# Substitutions in a minibinder against the bacterial ribonuclease P protein

The binder covered a mixed surface on the protein component of bacterial ribonuclease P. On one side, a lysine-bearing loop led into a short helix displaying histidines and a phenylalanine. In the middle lay β-strands with small side chains and accessible backbone, and beyond them a positively charged loop and helix.

Target sequence: MALPKAMRLKGHRTFDYIHKNSEKYYGKLMTFKIARSNPKILISHKNFNSLNNFKIAIAISKKVSKKAVVRNKIRRLLQDYFLKNFRKDKNHKPYWLLVNLKSSDSCNYESKLLQEFQHLIFKSGLLND

The starting design was a helical minibinder of 63 residues: GIVELIKRFMDDYDYEELLEEIKKEMGNDKKAQEKYNEIVDDYGDGDYDTMNFVAYELLRYFQ

This is the structural model for those sequences.
Amino acid sequence: MALPKAMRLKGHRTFDYIHKNSEKYYGKLMTFKIARSNPKILISHKNFNSLNNFKIAIAISKKVSKKAVVRNKIRRLLQDYFLKNFRKDKNHKPYWLLVNLKSSDSCNYESKLLQEFQHLIFKSGLLND
Amino acid sequence: GIVELIKRFMDDYDYEELLEEIKKEMGNDKKAQEKYNEIVDDYGDGDYDTMNFVAYELLRYFQ
Repeated sequence: MALPKAMRLKGHRTFDYIHKNSEKYYGKLMTFKIARSNPKILISHKNFNSLNNFKIAIAISKKVSKKAVVRNKIRRLLQDYFLKNFRKDKNHKPYWLLVNLKSSDSCNYESKLLQEFQHLIFKSGLLND
Repeated sequence: GIVELIKRFMDDYDYEELLEEIKKEMGNDKKAQEKYNEIVDDYGDGDYDTMNFVAYELLRYFQ
């Protein structure tokens, strides 16, 4: 399932907002920046969609893989997980998420990425507020 | 200036023009060239998410 356009975290205002207002979580393979969503700052008034309450961007370093096809596979893996799991929790306040995948030194990378992604989500606390 | 160019790119997704214009603005500034290479070498052929991340890291440097 492709990530809806409204759920893409993009633009300088949203990245600046994330930089200034996010809680940061660090794993071995990736970092999370999570902030409560703030749709008021969106440049486009066309984004009055409730999906704007849950946005994600996944930046992937070449250190993860030099092959673009591999990086795209990883992006889809994490996006699919985000779509299936983050919207289901009605008790969770809306948030915007920036993921930065920085490193790969091991085999079986996909399963390790999902495990760490799930772990950082649990640690974030935004899911329980 | 370079800050406004980066902001326009992040809103309009014209990454190739961004890199060319940043190179022009840096000229022979060795410190700026080193910072550019540090960020771009790790990420420089990415998709839109990665290009926005790169652009924002450059924006932070030049602000």

All structures and outcomes here were computed rather than measured, so every effect on binding is a prediction. Each variant was made from, and ranked against, the parent sequence, meaning the best design up to that point. Substitutions always refer to the binder.

1. The first variant combined N52M+Y56W in the binder's fourth helix. Asn52 had rested against target Phe15, while Tyr56 had touched target Phe15, Asp16 and His19 and hydrogen-bonded to Asp16. The variant behaved as an improved binder in the prediction and became the parent sequence. Met52 stayed on Phe15, and Trp56 lay against Phe15 and His19 without the Asp16 contacts. More nonpolar surface around the target's phenylalanine probably helped, although neither substitution could be credited separately.

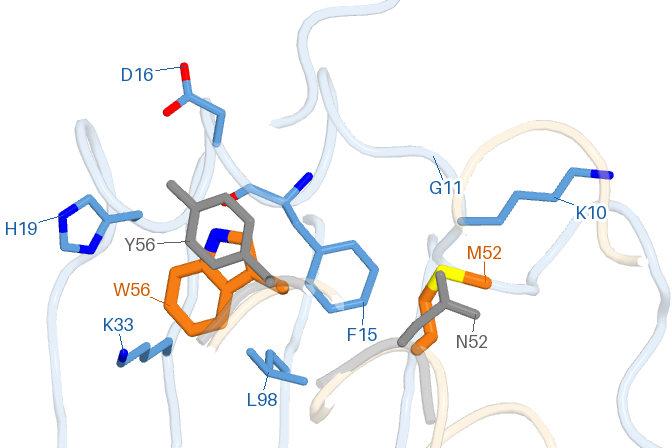
N52M+Y56W near target Phe15, Asp16 and His19, with old side chains in gray, new ones in orange and target residues in blue. Throughout, dashed lines are the polar contacts of just the one model drawn; only those that persist from model to model count as bonds in the text.

2. F53S changed a fourth-helix residue whose ring had covered Ala59 and Asn100 on the target's strands. Once it was introduced, the predicted interaction weakened sharply, and the parent sequence was kept. The binder could no longer be placed reliably on the target. A side chain as small and polar as serine may have left the surface around Ala59 poorly covered.

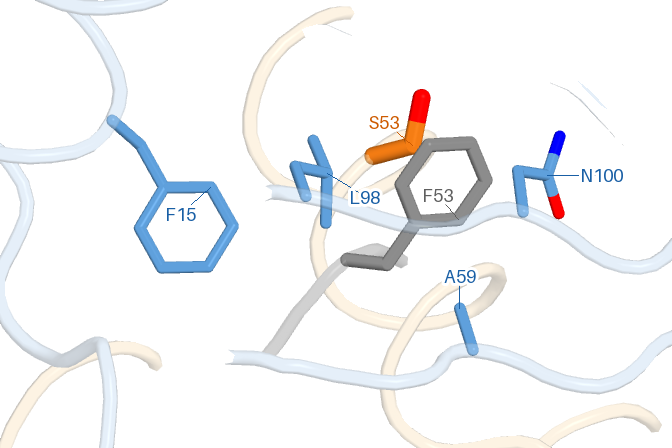
F53S laid onto the parent's pose, beside target Phe15, Ala59, Leu98 and Asn100.

3. K7Y+Y48E altered first-helix Lys7, which had leaned on target His12, and fourth-helix Tyr48, which had lain against target Arg8. Introduced into the parent sequence, the pair produced a large loss in predicted binding and was dropped. Tyr7 kept the His12 contact and hydrogen-bonded to target Asp16, while Glu48 formed a salt bridge with target Lys10. These new polar contacts may not have repaid the lost aromatic packing against Arg8, but either substitution could have been responsible.

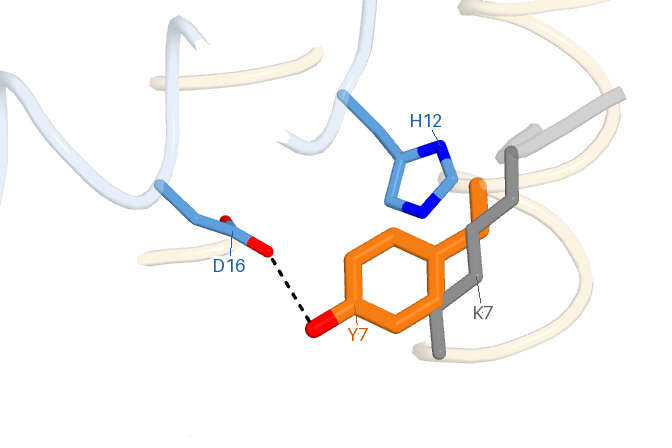
K7Y with target His12 and Asp16.

4. In D11T+F53H, threonine replaced first-helix Asp11, which had hydrogen-bonded to both the backbone and side chain of target His12. Histidine replaced Phe53 over target Ala59 and Asn100. Computed affinity turned out far lower, and the parent sequence stood. No dependable model of the complex emerged. Threonine probably could not reproduce the carboxylate's hydrogen bonds, though its effect was not separated from that of His53.

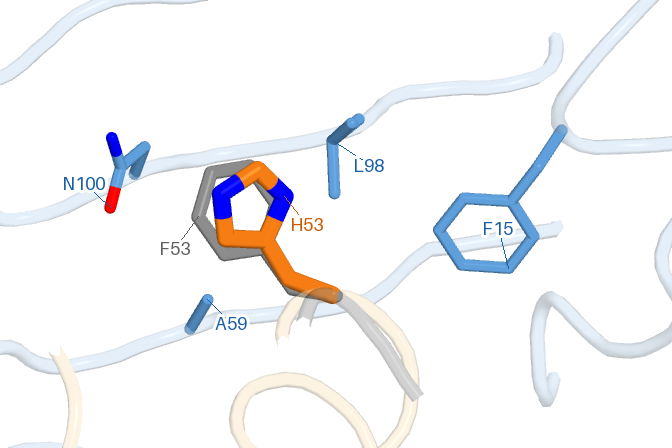
F53H superimposed on the parent's pose, with target Phe15, Ala59, Leu98 and Asn100.

5. M52W+W56Q exchanged Met52, which had touched target Phe15, and Trp56, which had spanned target Phe15 and His19. Carrying both, the binder was severely impaired in predicted binding, and neither was retained. Its position on the target became uncertain. An indole may have been too bulky at position 52, and glutamine at 56 offered no aromatic face to the target's rings.

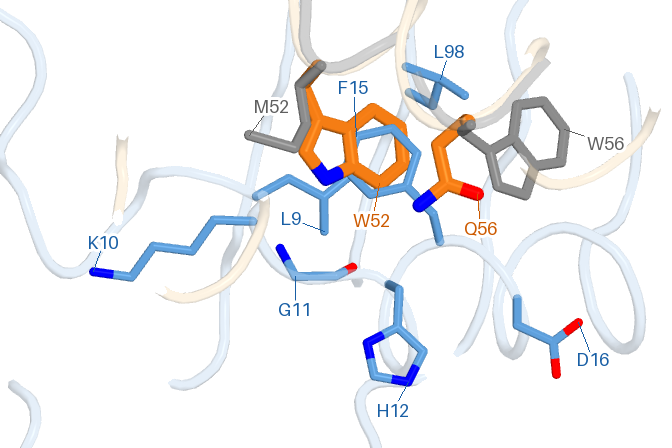
M52W+W56Q laid onto the parent's pose, near target Gly11, His12, Phe15 and Asp16.

6. M52I changed only the methionine lying against target Phe15. This variant behaved as a better binder in the models and became the parent sequence. Ile52 kept the Phe15 contact, and its branched, less flexible side chain plausibly fitted there at a smaller cost in mobility. Contacts also shifted farther away. Binder Asp42 traded its backbone hydrogen bond with target Lys62 and its salt bridge with target Lys63 for a salt bridge with Lys62. Binder Asp45 reached target Ala68, binder Asp47 paired with target Arg71, and binder Tyr43 left target Ile60.

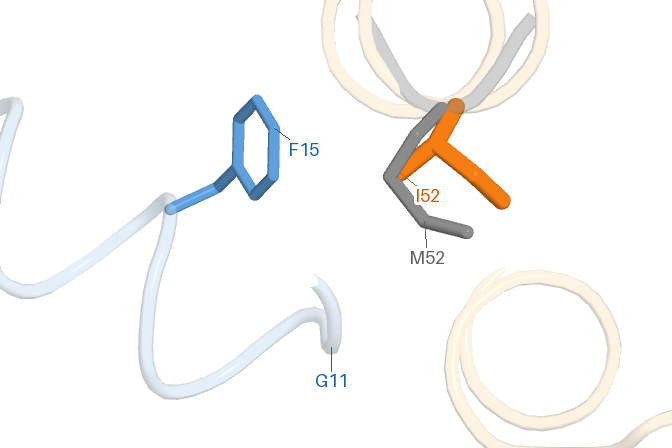
M52I beside target Gly11 and Phe15.

7. Y13D+W56Y replaced loop residue Tyr13, which had touched and hydrogen-bonded to target Lys10, and Trp56, which in this parent contacted target Phe15 and His19 and hydrogen-bonded to Asp16. Once the pair was introduced, the modelled interaction weakened, so the parent sequence remained. Asp13 formed a salt bridge with Lys10, and Tyr56 kept the same partners as the tryptophan. The smaller ring may have covered them less well, although a cost from Asp13 could not be excluded.

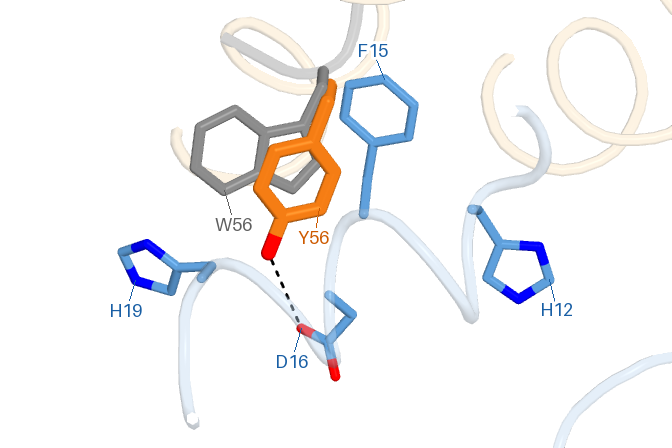
W56Y with target His12, Phe15, Asp16 and His19.

8. K7N+M10V changed the first helix, where Lys7 had met target His12 and Met10 had nestled among target Gly11, His12 and Phe15. In the parent sequence, these substitutions produced a steep fall in predicted binding and were set aside. The modelling settled on no trustworthy arrangement. Both new side chains were shorter and may have failed to reach the target, and valine is also less suited to a helix than methionine.

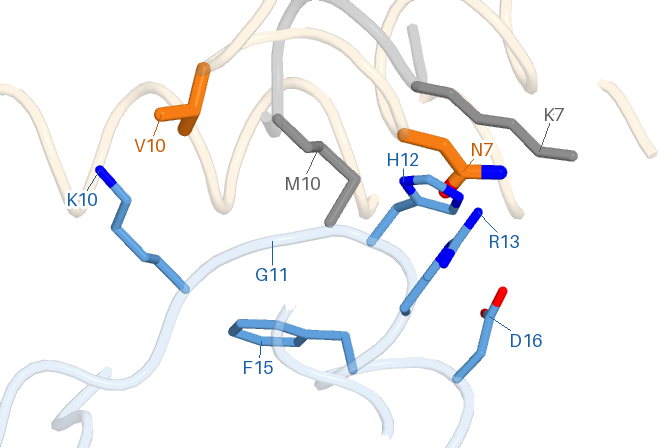
K7N+M10V overlaid on the parent's pose, near target Gly11, His12 and Phe15.

9. D42E+D45V lay in the third helix. Asp42 had paired with target Lys62, and Asp45 had touched target Ala68 and formed a salt bridge with target Arg71. Expected affinity turned out much lower, and the variant was discarded. Glu42 made hydrogen bonds involving backbone at target Ser61 and Lys62, while Val45 only grazed Arg71. Losing the salt bridges to this basic patch was a likely cause, though the share of each substitution was unknown.

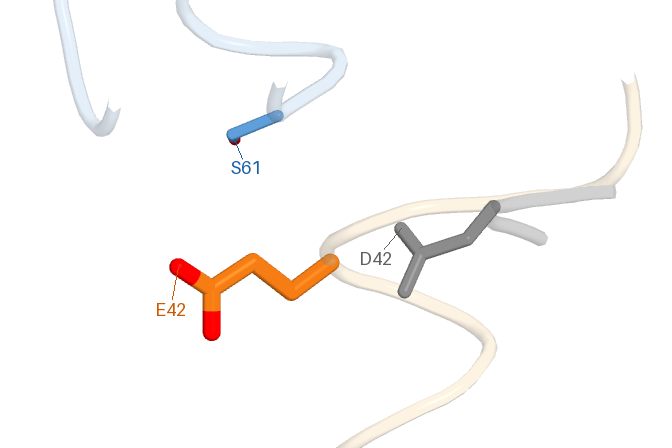
D42E beside target Ser61, with the parent binder laid onto the variant's pose.

10. F53E+R60S replaced Phe53, by now in contact with target Phe15, Ala59, Leu98 and Asn100, and fourth-helix Arg60, which had touched and hydrogen-bonded to target His19. Carrying the pair, the binder was about unchanged in predicted binding, and the parent sequence was kept. Glu53 still covered Ala59 and hydrogen-bonded to His19 and Asn100, whereas Ser60 made no lasting contact. The new polar bonds may have offset the lost packing, suggesting that position 53 did not require a ring.

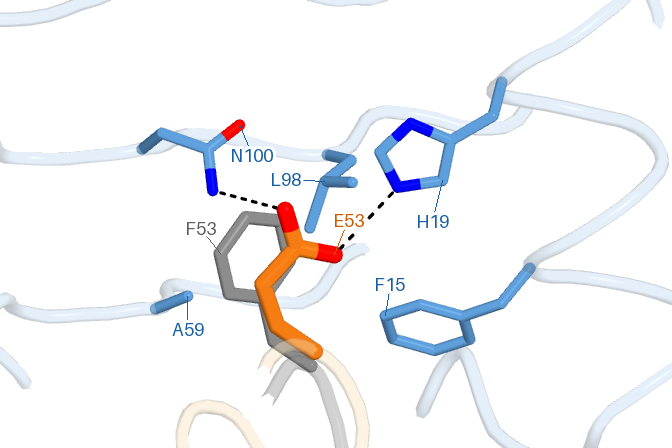
F53E among target Phe15, His19, Ala59, Leu98 and Asn100.

11. Y13D+G27K altered two loop residues: Tyr13, which had lain against and hydrogen-bonded to target Lys10, and Gly27, which had no regular partner on the target. The variant behaved as a badly compromised binder in the prediction and was not carried forward. Asp13 again paired with Lys10, Lys27 made no persistent contact, and the binder's third helix rearranged its contacts with the basic patch. The contacts did not explain so large a loss. Possibly the loop needed a backbone shape that glycine adopts more easily.

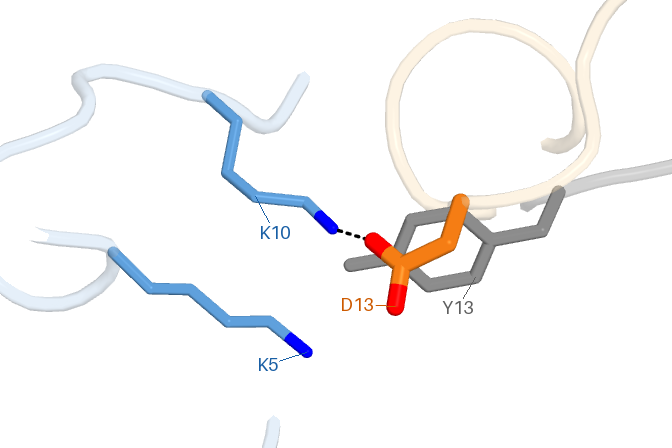
Y13D with target Lys5 and Lys10.

12. D12S+F53T changed loop residue Asp12, which had made no stable target contact, and Phe53, which had touched target Phe15, Ala59, Leu98 and Asn100. Once both were introduced, the predicted interaction strengthened, and the variant became the parent sequence. Thr53 touched only Ala59, and binder Thr50 lost its hydrogen bond to target Arg75. However, binder Ser12, Met10 and Tyr15 gained hydrogen bonds to target Lys10, and Met10 bonded backbone to backbone with target Gly11. A closer fit to this target loop may have outweighed the lost contacts, but neither substitution was tested alone.

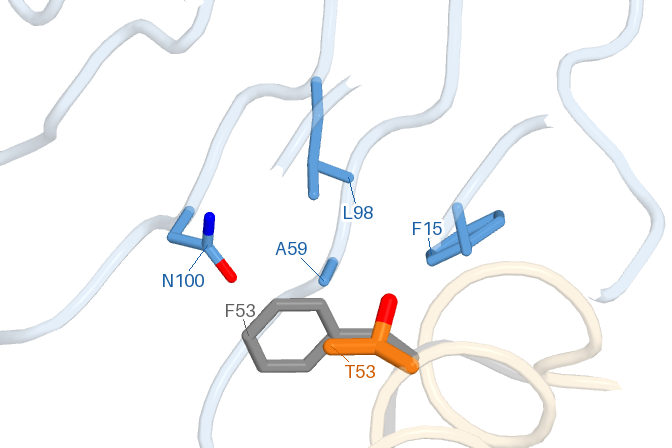
F53T with target Phe15, Ala59, Leu98 and Asn100.

13. D11I+D45E replaced Asp11, the hydrogen-bonding partner of target His12, and Asp45, which had met target Ala68 and Arg71. Introduced into the parent sequence, the pair produced a large drop in computed binding and was rejected. Glu45 kept its partners and added a salt bridge with target Lys62. Ile11 lost the bonds to His12 and touched target Ile43 instead, which made position 11 the likelier source of the loss.

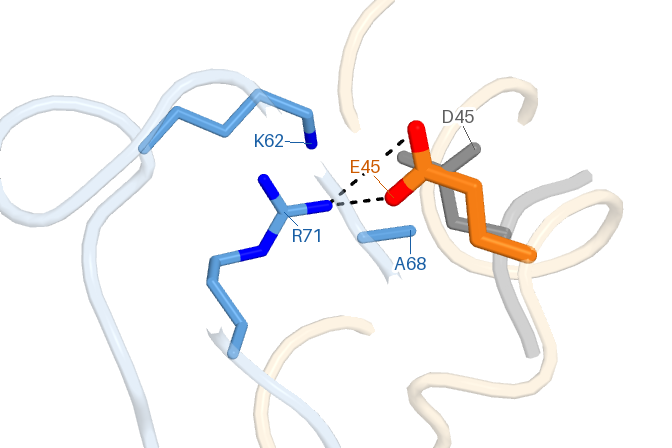
D45E with target Lys62, Ala68 and Arg71.

14. D49Y+I52M lay in the fourth helix. Asp49 had sat against target Ala57 and Ile58, hydrogen-bonding to the backbone of Ile58, and Ile52 had touched target Phe15. Predicted affinity turned out far lower, leaving the parent sequence in place. No reliable binding geometry was found. Since methionine had been accommodated at position 52 earlier, suspicion fell mainly on the bulky tyrosine, which probably could not preserve the close approach to the strand.

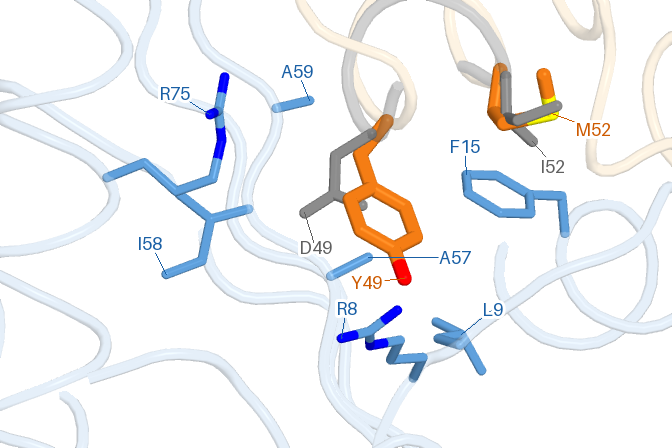
D49Y+I52M near target Phe15, Ala57, Ile58 and Arg75.

15. T53W exchanged the threonine resting on target Ala59. Carrying this substitution, the binder was greatly impaired in modelled binding, and Thr53 was retained. The complex could not be modelled with any certainty. Although phenylalanine had fitted here in earlier parents, the larger indole probably exceeded the space between the binder's helix and the target's strands.

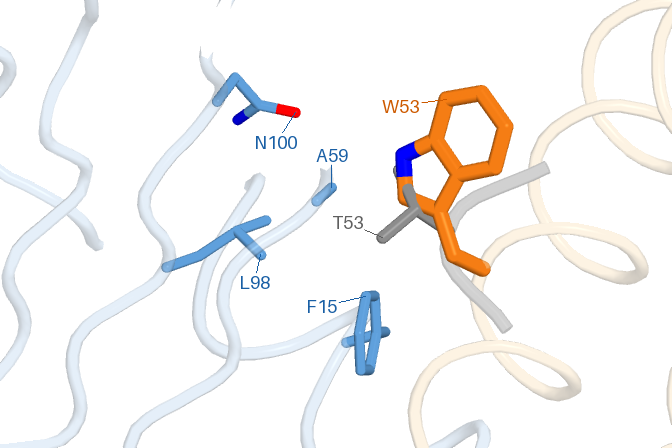
T53W laid onto the parent's pose, beside target Phe15, Ala59, Leu98 and Asn100.

16. Y13D, on its own, replaced the loop tyrosine lying along target Lys10. The variant behaved in the prediction as roughly equivalent to the parent sequence, which was kept. Asp13 formed salt bridges with target Lys5 and Lys10, while binder Met10 lost its hydrogen bond to Lys10. Charge pairing apparently made up for the lost contacts. This pointed toward W56Y and G27K as the costly substitutions in variants 7 and 11, although those had a different parent.

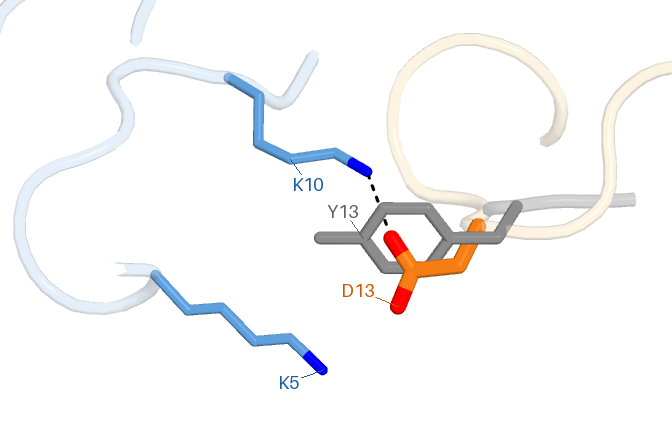
Y13D beside target Lys5 and Lys10.

17. D49M replaced the aspartate that had touched target Ala57 and Ile58 and hydrogen-bonded to the latter's backbone. Once it was introduced, the computed interaction weakened drastically, and the parent sequence stood. The binder found no well-defined position on the target. Methionine is longer than aspartate and a poor hydrogen-bond acceptor, so this result, like variant 14, suggested that the strand called for a short side chain able to bond to its backbone.

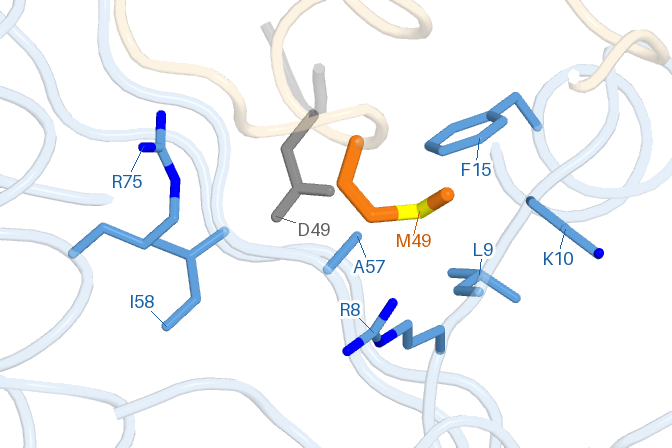
D49M near target Arg8, Ala57, Ile58 and Arg75.

The best design overall was variant 12, which carried D12S+N52I+F53T+Y56W relative to the start and ranked far above it in predicted binding.

Final sequence: GIVELIKRFMDSYDYEELLEEIKKEMGNDKKAQEKYNEIVDDYGDGDYDTMITVAWELLRYFQ

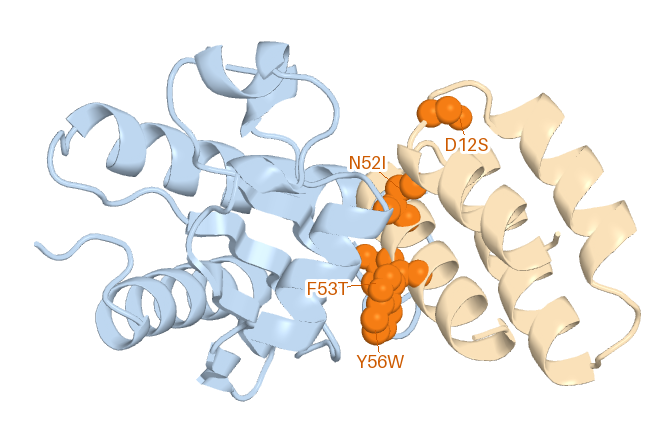
The whole final complex, with the target in pale blue, the binder in pale orange and the side chains that differ from the start as orange spheres.

The predictions favored a binder that surrounded target Phe15 with nonpolar side chains: methionine at binder position 10, a compact isoleucine at 52, and tryptophan at 56, which also reached target Asp16 and His19. They favored aspartate at binder positions 11 and 49 for hydrogen bonds to target His12 and the backbone of target Ile58, with the more direct evidence at 49. Acidic residues at binder positions 42, 45 and 47 complemented target Lys62, Arg71 and Arg75. Binder position 53 appeared to need enough side chain to cover target Ala59 without crowding it. Threonine, together with Ser12, did best there, and phenylalanine or glutamate also served in the backgrounds tried. Position 13 accepted either tyrosine or aspartate beside target Lys10 in the final background.

The predictions argued most clearly against serine or tryptophan at binder position 53 and against a larger, uncharged residue at 49. Less directly, because the evidence came from paired substitutions, they discouraged nonpolar residues at 11 or 45, shorter side chains at 7 and 10, a bulky ring at 52, and the removal of Gly27, Tyr48 or the aromatic ring at 56.